# Side-chain replacements in a minibinder against a CSD domain-containing protein

The target was a CSD domain-containing protein from Chloroflexota.

Target sequence: MPKGTIRRLMERGFGFIKTEEEKDFFFHRNDLEGVEFASLNEGQEVEFEKGQGQDGRPKAVKVRLTETQADDDSGDNGGDDGG

Starting binder sequence: PPYPTVEAKVDGLVITVTITIPDINQFSVALKAIVKFMKKFREENKDINSDIFLDGPNILDIGVLLEDEERVEKIKKILKRDLRYLLKRVLLNQ

Predicted structure:
Amino acid sequence: MPKGTIRRLMERGFGFIKTEEEKDFFFHRNDLEGVEFASLNEGQEVEFEKGQGQDGRPKAVKVRLTETQADDDSGDNGGDDGG
Amino acid sequence: PPYPTVEAKVDGLVITVTITIPDINQFSVALKAIVKFMKKFREENKDINSDIFLDGPNILDIGVLLEDEERVEKIKKILKRDLRYLLKRVLLNQ
């Protein structure tokens, strides 16, 4: 299972995952599984599948946190209702 | 605006280009042209990574990631200028 670390999160709803490969993987909020985009933080570890973007370049799909997400102390409703 | 627009914002190593095409009948033509442009742009600038995503019926975004912060403003200016010119040629020559 490909793994990486969230390098960047952008306000428009996309981000980049750093991996061992030379180029980061792009992901969009619509490609998340089990987590809301708003609840993500840069530096979090994720698992994903390799997919194909609009112009045929590789991107990350089915992106999820590698462990139980840290829904620990904020008291927000983040992460659970987003589907 | 009643005409296509290209806006670009910088956040560190990332450029976000937002393109609005008010005439929905022109969206497919514009998207195809932008995809071709960005493929060529990445071939000529190996230090960038990018992807295009649709953010509505009339709006698309281009996320561009660079490796060198010193090149970001230059690349932003080139993208904004050249995409505006591309859209003018492709959409206003009809």

All structures and binding outcomes described here were predicted by computation, and none was measured in an assay.

## T16M + F53V

The T16M + F53V variant was predicted to bind worse than the starting design and was dropped. The binder's T16, on strand 2, had rested against target R12 and F14, while its F53, on strand 3, met the rings of target F14, F26 and H28. The variant could not be placed reliably on the target. Lost aromatic packing was a plausible cause, although the two replacements could not be separated.

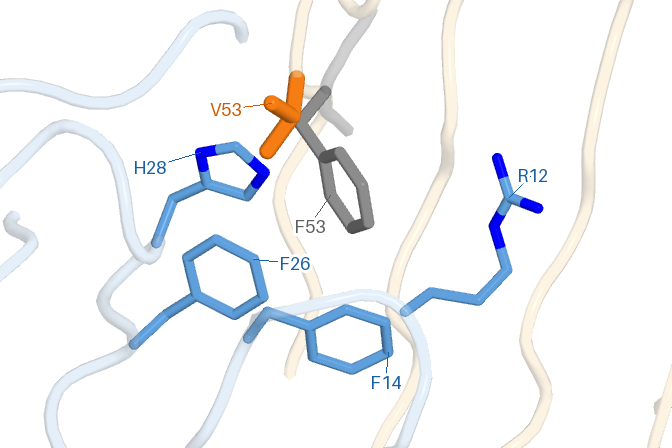
The binder's F53V replacement, with the old side chain in gray, the new one in orange, and target R12, F14, F26 and H28 in blue. Each close-up shows one of several predicted models, with close polar atoms joined by dashes; only those that persist from model to model count as bonds in the text.

## L65W

L65W was predicted to make a looser binder than the incumbent, which remained the starting design. On binder strand 4, L65 had lain against target F16 and D24. No dependable binding geometry emerged with tryptophan, suggesting that its large indole ring did not fit the space occupied by leucine.

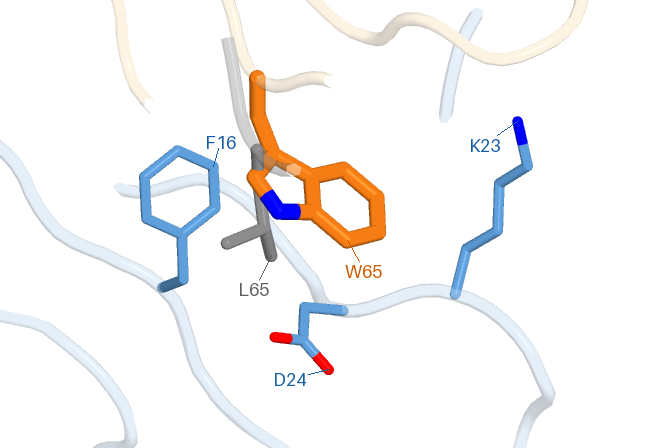
The binder's L65W replacement beside target F16, K23 and D24.

## V14Y

For the binder carrying V14Y, computed association was disfavored relative to the incumbent. V14, on binder strand 2, had nestled among target R8, M10, F14 and F16. The variant's position on the target was uncertain, but a site this enclosed probably suited a compact hydrophobic side chain better than tyrosine.

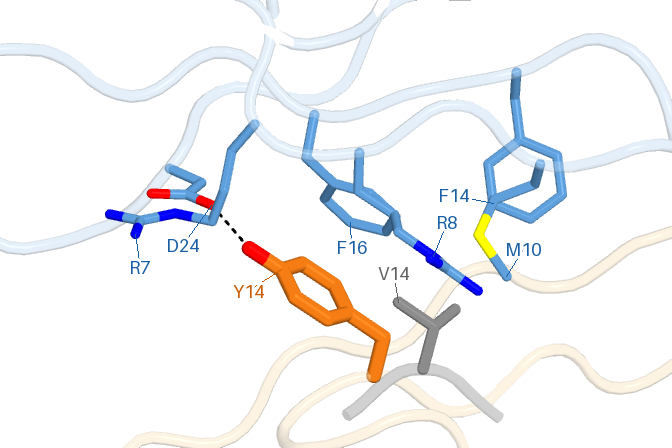
The binder's V14Y replacement among target residues including R8, M10, F14 and F16.

## T18I + D51Q

T18I + D51Q was classed as affinity-enhancing in the predictions and became the incumbent. On binder strand 2, T18 had only grazed target R12, whereas I18 settled against it. On strand 3, Q51 kept the aspartate's contact with target F26 and gave up a hydrogen bond to the backbone of target Q54, but it also removed a negative charge from beside target D55. Binder L54 gained contact with target Q54. Relief of repulsion, added packing or both may have accounted for the gain.

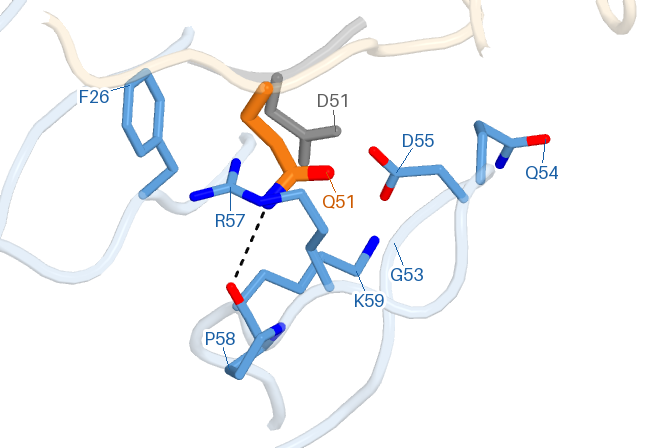
The binder's D51Q replacement near target residues including F26, Q54, D55 and R57.

## F53Y

F53Y hurt predicted binding and was not retained. The tyrosine on binder strand 3 still met target F26 and H28 and formed a hydrogen bond to H28, but the phenylalanine's contact with target F14 disappeared. Elsewhere, binder L31 came against target Q54. The new interactions apparently did not make up for the lost aromatic contact.

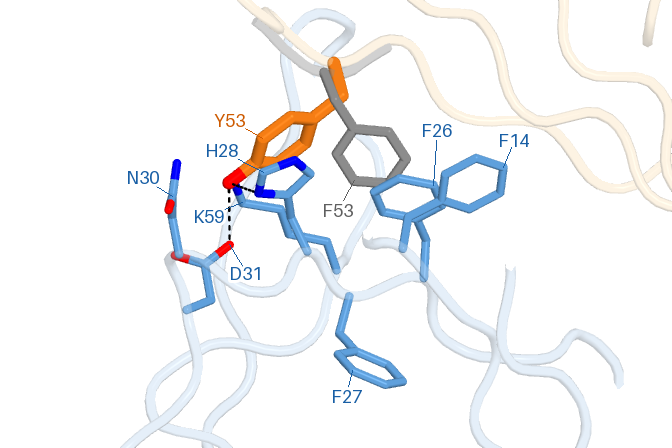
The binder's F53Y replacement with target residues including F14, F26 and H28.

## F53V + L54F + G63N

The F53V + L54F + G63N variant was dropped, with far worse predicted binding than the incumbent. On binder strand 3, F53 had engaged the target's aromatic cluster and L54 had touched target Q54, while G63, on strand 4, lay at the fringe of target F14 and F26. The variant gave no trustworthy complex. Removing a ring while enlarging nearby residues may have spoiled the fit, but no single replacement could be blamed.

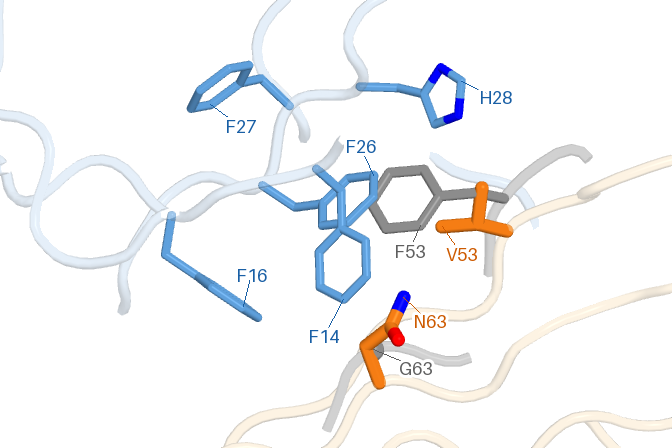
The binder's F53V and G63N replacements with target F14, F16, F26, F27 and H28.

## L31F

L31F was predicted to make a tighter binder than the incumbent and was carried forward. From binder helix 1, leucine had scarcely reached target Q54, whereas phenylalanine lay against it. Target D55 also gained a hydrogen bond from binder Q51, along with a backbone hydrogen bond and packing from binder I52. The broader side chain may have helped seat this stretch of the target against binder strand 3.

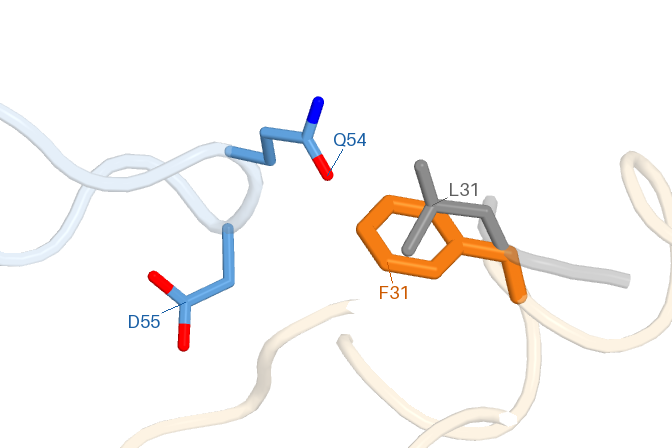
The binder's L31F replacement beside target Q54 and D55.

## V35Y + Q51I + L54S

With V35Y + Q51I + L54S, modelled association was strongly disfavored relative to the incumbent. V35, on binder helix 1, had contacted target D55. On binder strand 3, Q51 had touched target F26 and hydrogen-bonded to target D55, and L54 had met target Q54. The new contacts could not be established. Added bulk, a lost amide and a shortened side chain probably disturbed this region in some combination.

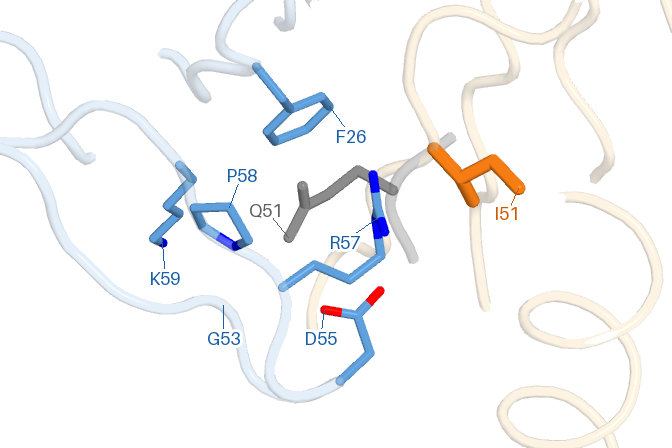
The binder's Q51I replacement, with the variant laid onto the earlier design's pose, near target residues including F26, D55 and R57.

## N49V + F53Y

N49V + F53Y was computed to be roughly affinity-neutral, so the incumbent stayed. On binder strand 3, N49 had touched target K23 and hydrogen-bonded to target R57 and the backbone of target D24. Valine, which has no polar side-chain group, instead rested against target F16, K23 and D24, and binder S50 lost its backbone hydrogen bond to target R57. This time binder Y53 retained target F14, F26 and H28. Since F53Y alone had been unfavorable, N49V appeared to compensate, perhaps through its own packing or by letting the ring keep its place.

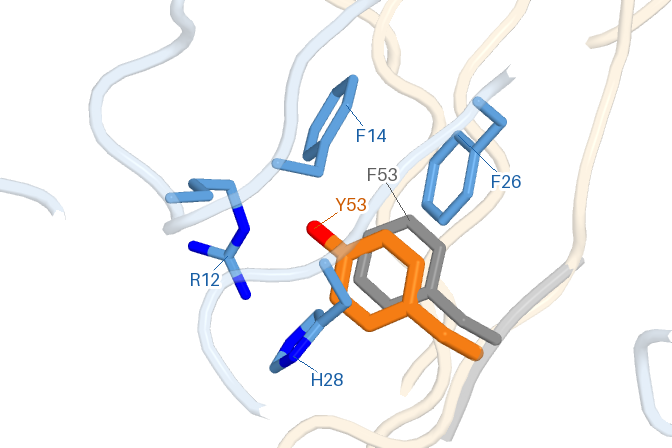
The binder's F53Y replacement with target R12, F14, F26 and H28.

## V14L + L65F

V14L + L65F hurt predicted binding severely and was discarded. Binder V14 and L65, on strands 2 and 4, had both leaned on target F16, and enlarging them together left no reliable bound arrangement. As with V14Y and L65W, the result suggested that this patch had little room for extra bulk, even when that bulk was hydrophobic.

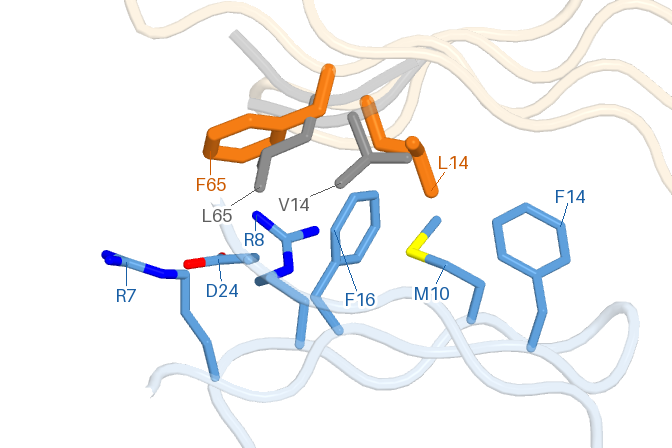
The binder's V14L and L65F replacements with target residues including M10, F14, F16 and D24.

## R42L + I52L

The R42L + I52L variant bound worse in the predictions and was dropped. On binder helix 1, L42 preserved the arginine's contact with target R57 while removing a like charge from beside it, which would ordinarily be favorable. On binder strand 3, however, L52 touched target D55 without the backbone hydrogen bond that I52 had made. The β-branched isoleucine may have supported the strand geometry better, although neither replacement was tested alone.

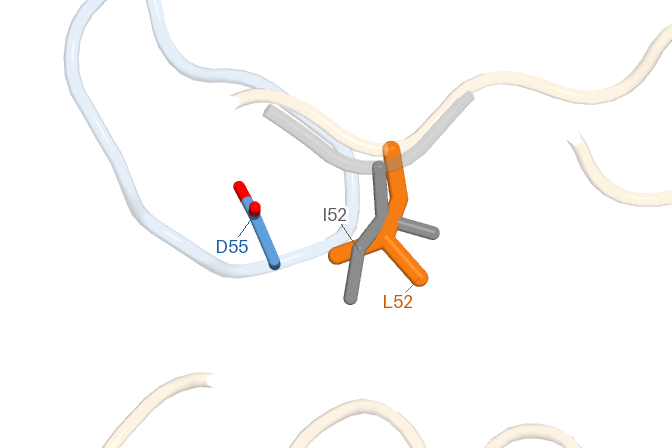
The binder's I52L replacement beside target D55.

## Y85K

Y85K was predicted to make the binder neither appreciably tighter nor looser, and it was not adopted. Neither tyrosine nor lysine at this position on binder helix 2 made persistent contact with the target, which probably explained why so large a chemical change mattered so little.

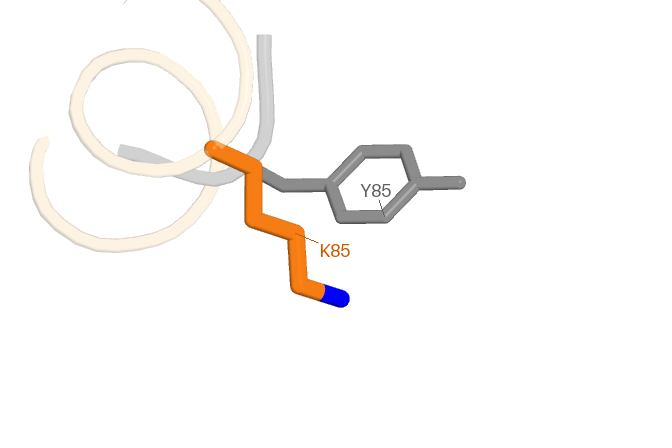
The binder's Y85K replacement, with no target residue close enough to be drawn.

## D11L + I48R

For the binder carrying D11L + I48R, predicted association was disfavored relative to the incumbent. On binder strand 1, L11 kept contact with target M10 but lacked the charge that had paired D11 with target R8 in the starting design. In a binder loop, I48 had only brushed target K23, whereas R48 lay against it and made a backbone hydrogen bond to target R57.

Binder R42 gained a salt bridge with target D55, but hydrogen bonds from binder K46 to target K23 and from binder N49 to target R57 were lost. This mixed exchange offered no clear explanation.

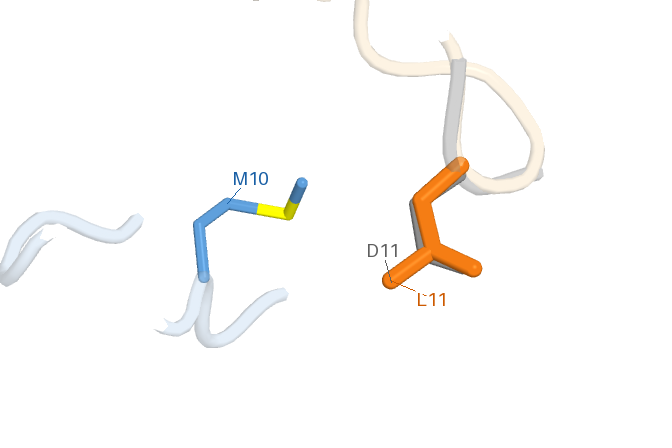
The binder's D11L replacement beside target M10.

## S28T + I48V + R89K

S28T + I48V + R89K was predicted to be affinity-enhancing and became the incumbent. Binder positions 28 and 89, on helices 1 and 2, had no lasting target contact before or after, and loop residue 48 remained only marginally in touch with target K23. Binder N49 lost its hydrogen bond to target R57. The contacts did not explain the improvement.

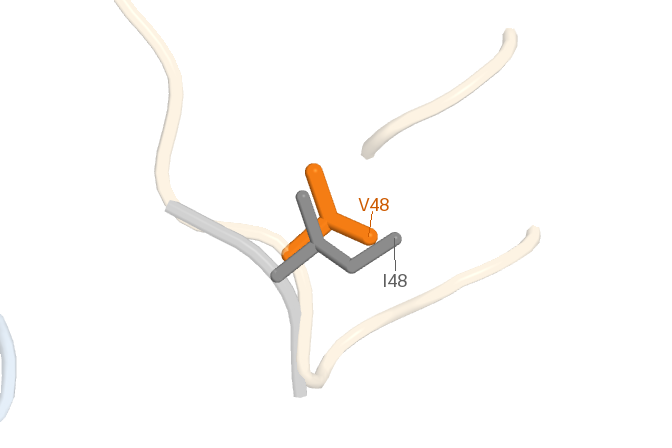
The binder's I48V replacement, with no target residue near enough to appear.

## L65K

L65K greatly hurt modelled binding and was rejected. The lysine on binder strand 4 kept contact with target F16 and formed a salt bridge with target D24, but it also brought positive charge close to target R7. Binder V14 lost contact with target R8, and binder I52 lost its backbone hydrogen bond to target D55, although binder N49 gained interactions with target F26 and R57. Repulsion and the cost of placing a charge against a hydrophobic patch probably outweighed the salt bridge.

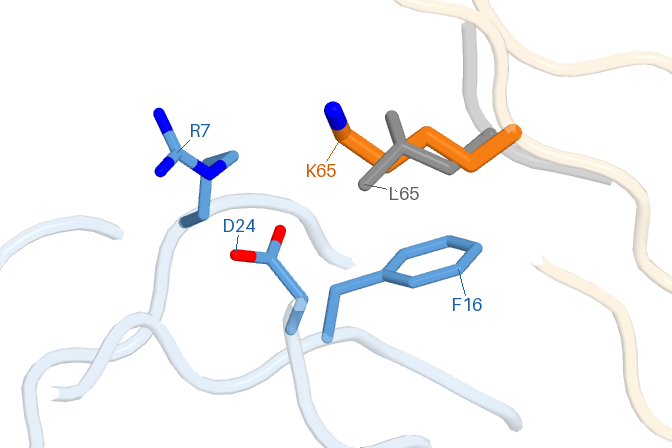
The binder's L65K replacement with target R7, F16 and D24.

## G12Q + F53E + L65V

The G12Q + F53E + L65V variant was predicted to bind far worse and was dropped. In a binder loop, Q12 hydrogen-bonded to target R8, which glycine had hardly reached, but binder D11 lost its backbone hydrogen bond to that arginine. On binder strand 3, E53 kept target F26 and paired with target K59 while losing target F14 and H28. On strand 4, V65 retained target F16 but no longer reached target D24. The new polar interactions seemed a poor exchange for the lost packing, though individual contributions were unresolved.

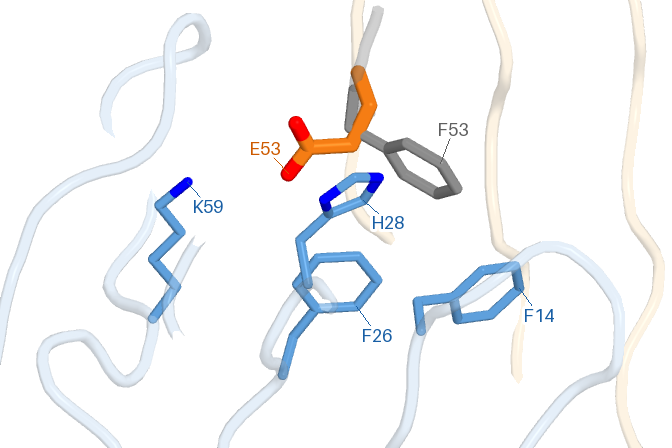
The binder's F53E replacement with target F14, F26, H28 and K59.

## The final design: T18I + S28T + L31F + I48V + D51Q + R89K

The best design combined T18I + D51Q, L31F and S28T + I48V + R89K. It was predicted to bind far better than the starting design, and its interface was modelled with confidence.

Final binder sequence: PPYPTVEAKVDGLVITVIITIPDINQFTVAFKAIVKFMKKFREENKDVNSQIFLDGPNILDIGVLLEDEERVEKIKKILKRDLRYLLKKVLLNQ

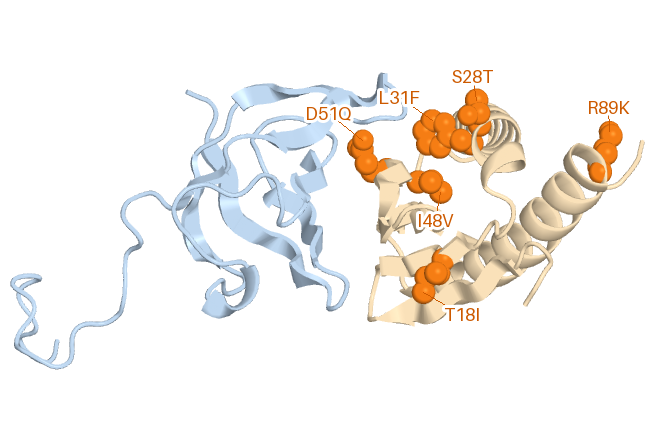
The whole final complex, with the target in pale blue, the binder in pale orange, and side chains that differ from the start as orange spheres.

The predictions favored closely fitted hydrophobic side chains over the target's aromatic face. On the binder, these were phenylalanine at 53 against target F14, F26 and H28, a compact valine at 14 against target R8, M10, F14 and F16, and leucine at 65 against target F16 and D24.

Along target Q54 and D55, the preferred binder offered an aromatic ring at 31, the only gain traced to a single replacement, together with a neutral hydrogen-bonding Q51 and hydrophobic V35, I52 and L54. Around these regions, binder D11 paired with target R8, while binder D55 and D61 paired with target R12, against which binder I18 also rested. Binder K46, N49 and S50 added hydrogen bonds involving backbone groups with target K23, D24 and R57, respectively.

The predictions disfavored variants with extra bulk at binder positions 14 or 65, a positive charge at 65, or no aromatic ring at 53, although that ring was only ever removed alongside other replacements. Overall, they favored preserving the hydrophobic fit and the backbone hydrogen bond from binder I52 over trading either for a new salt bridge.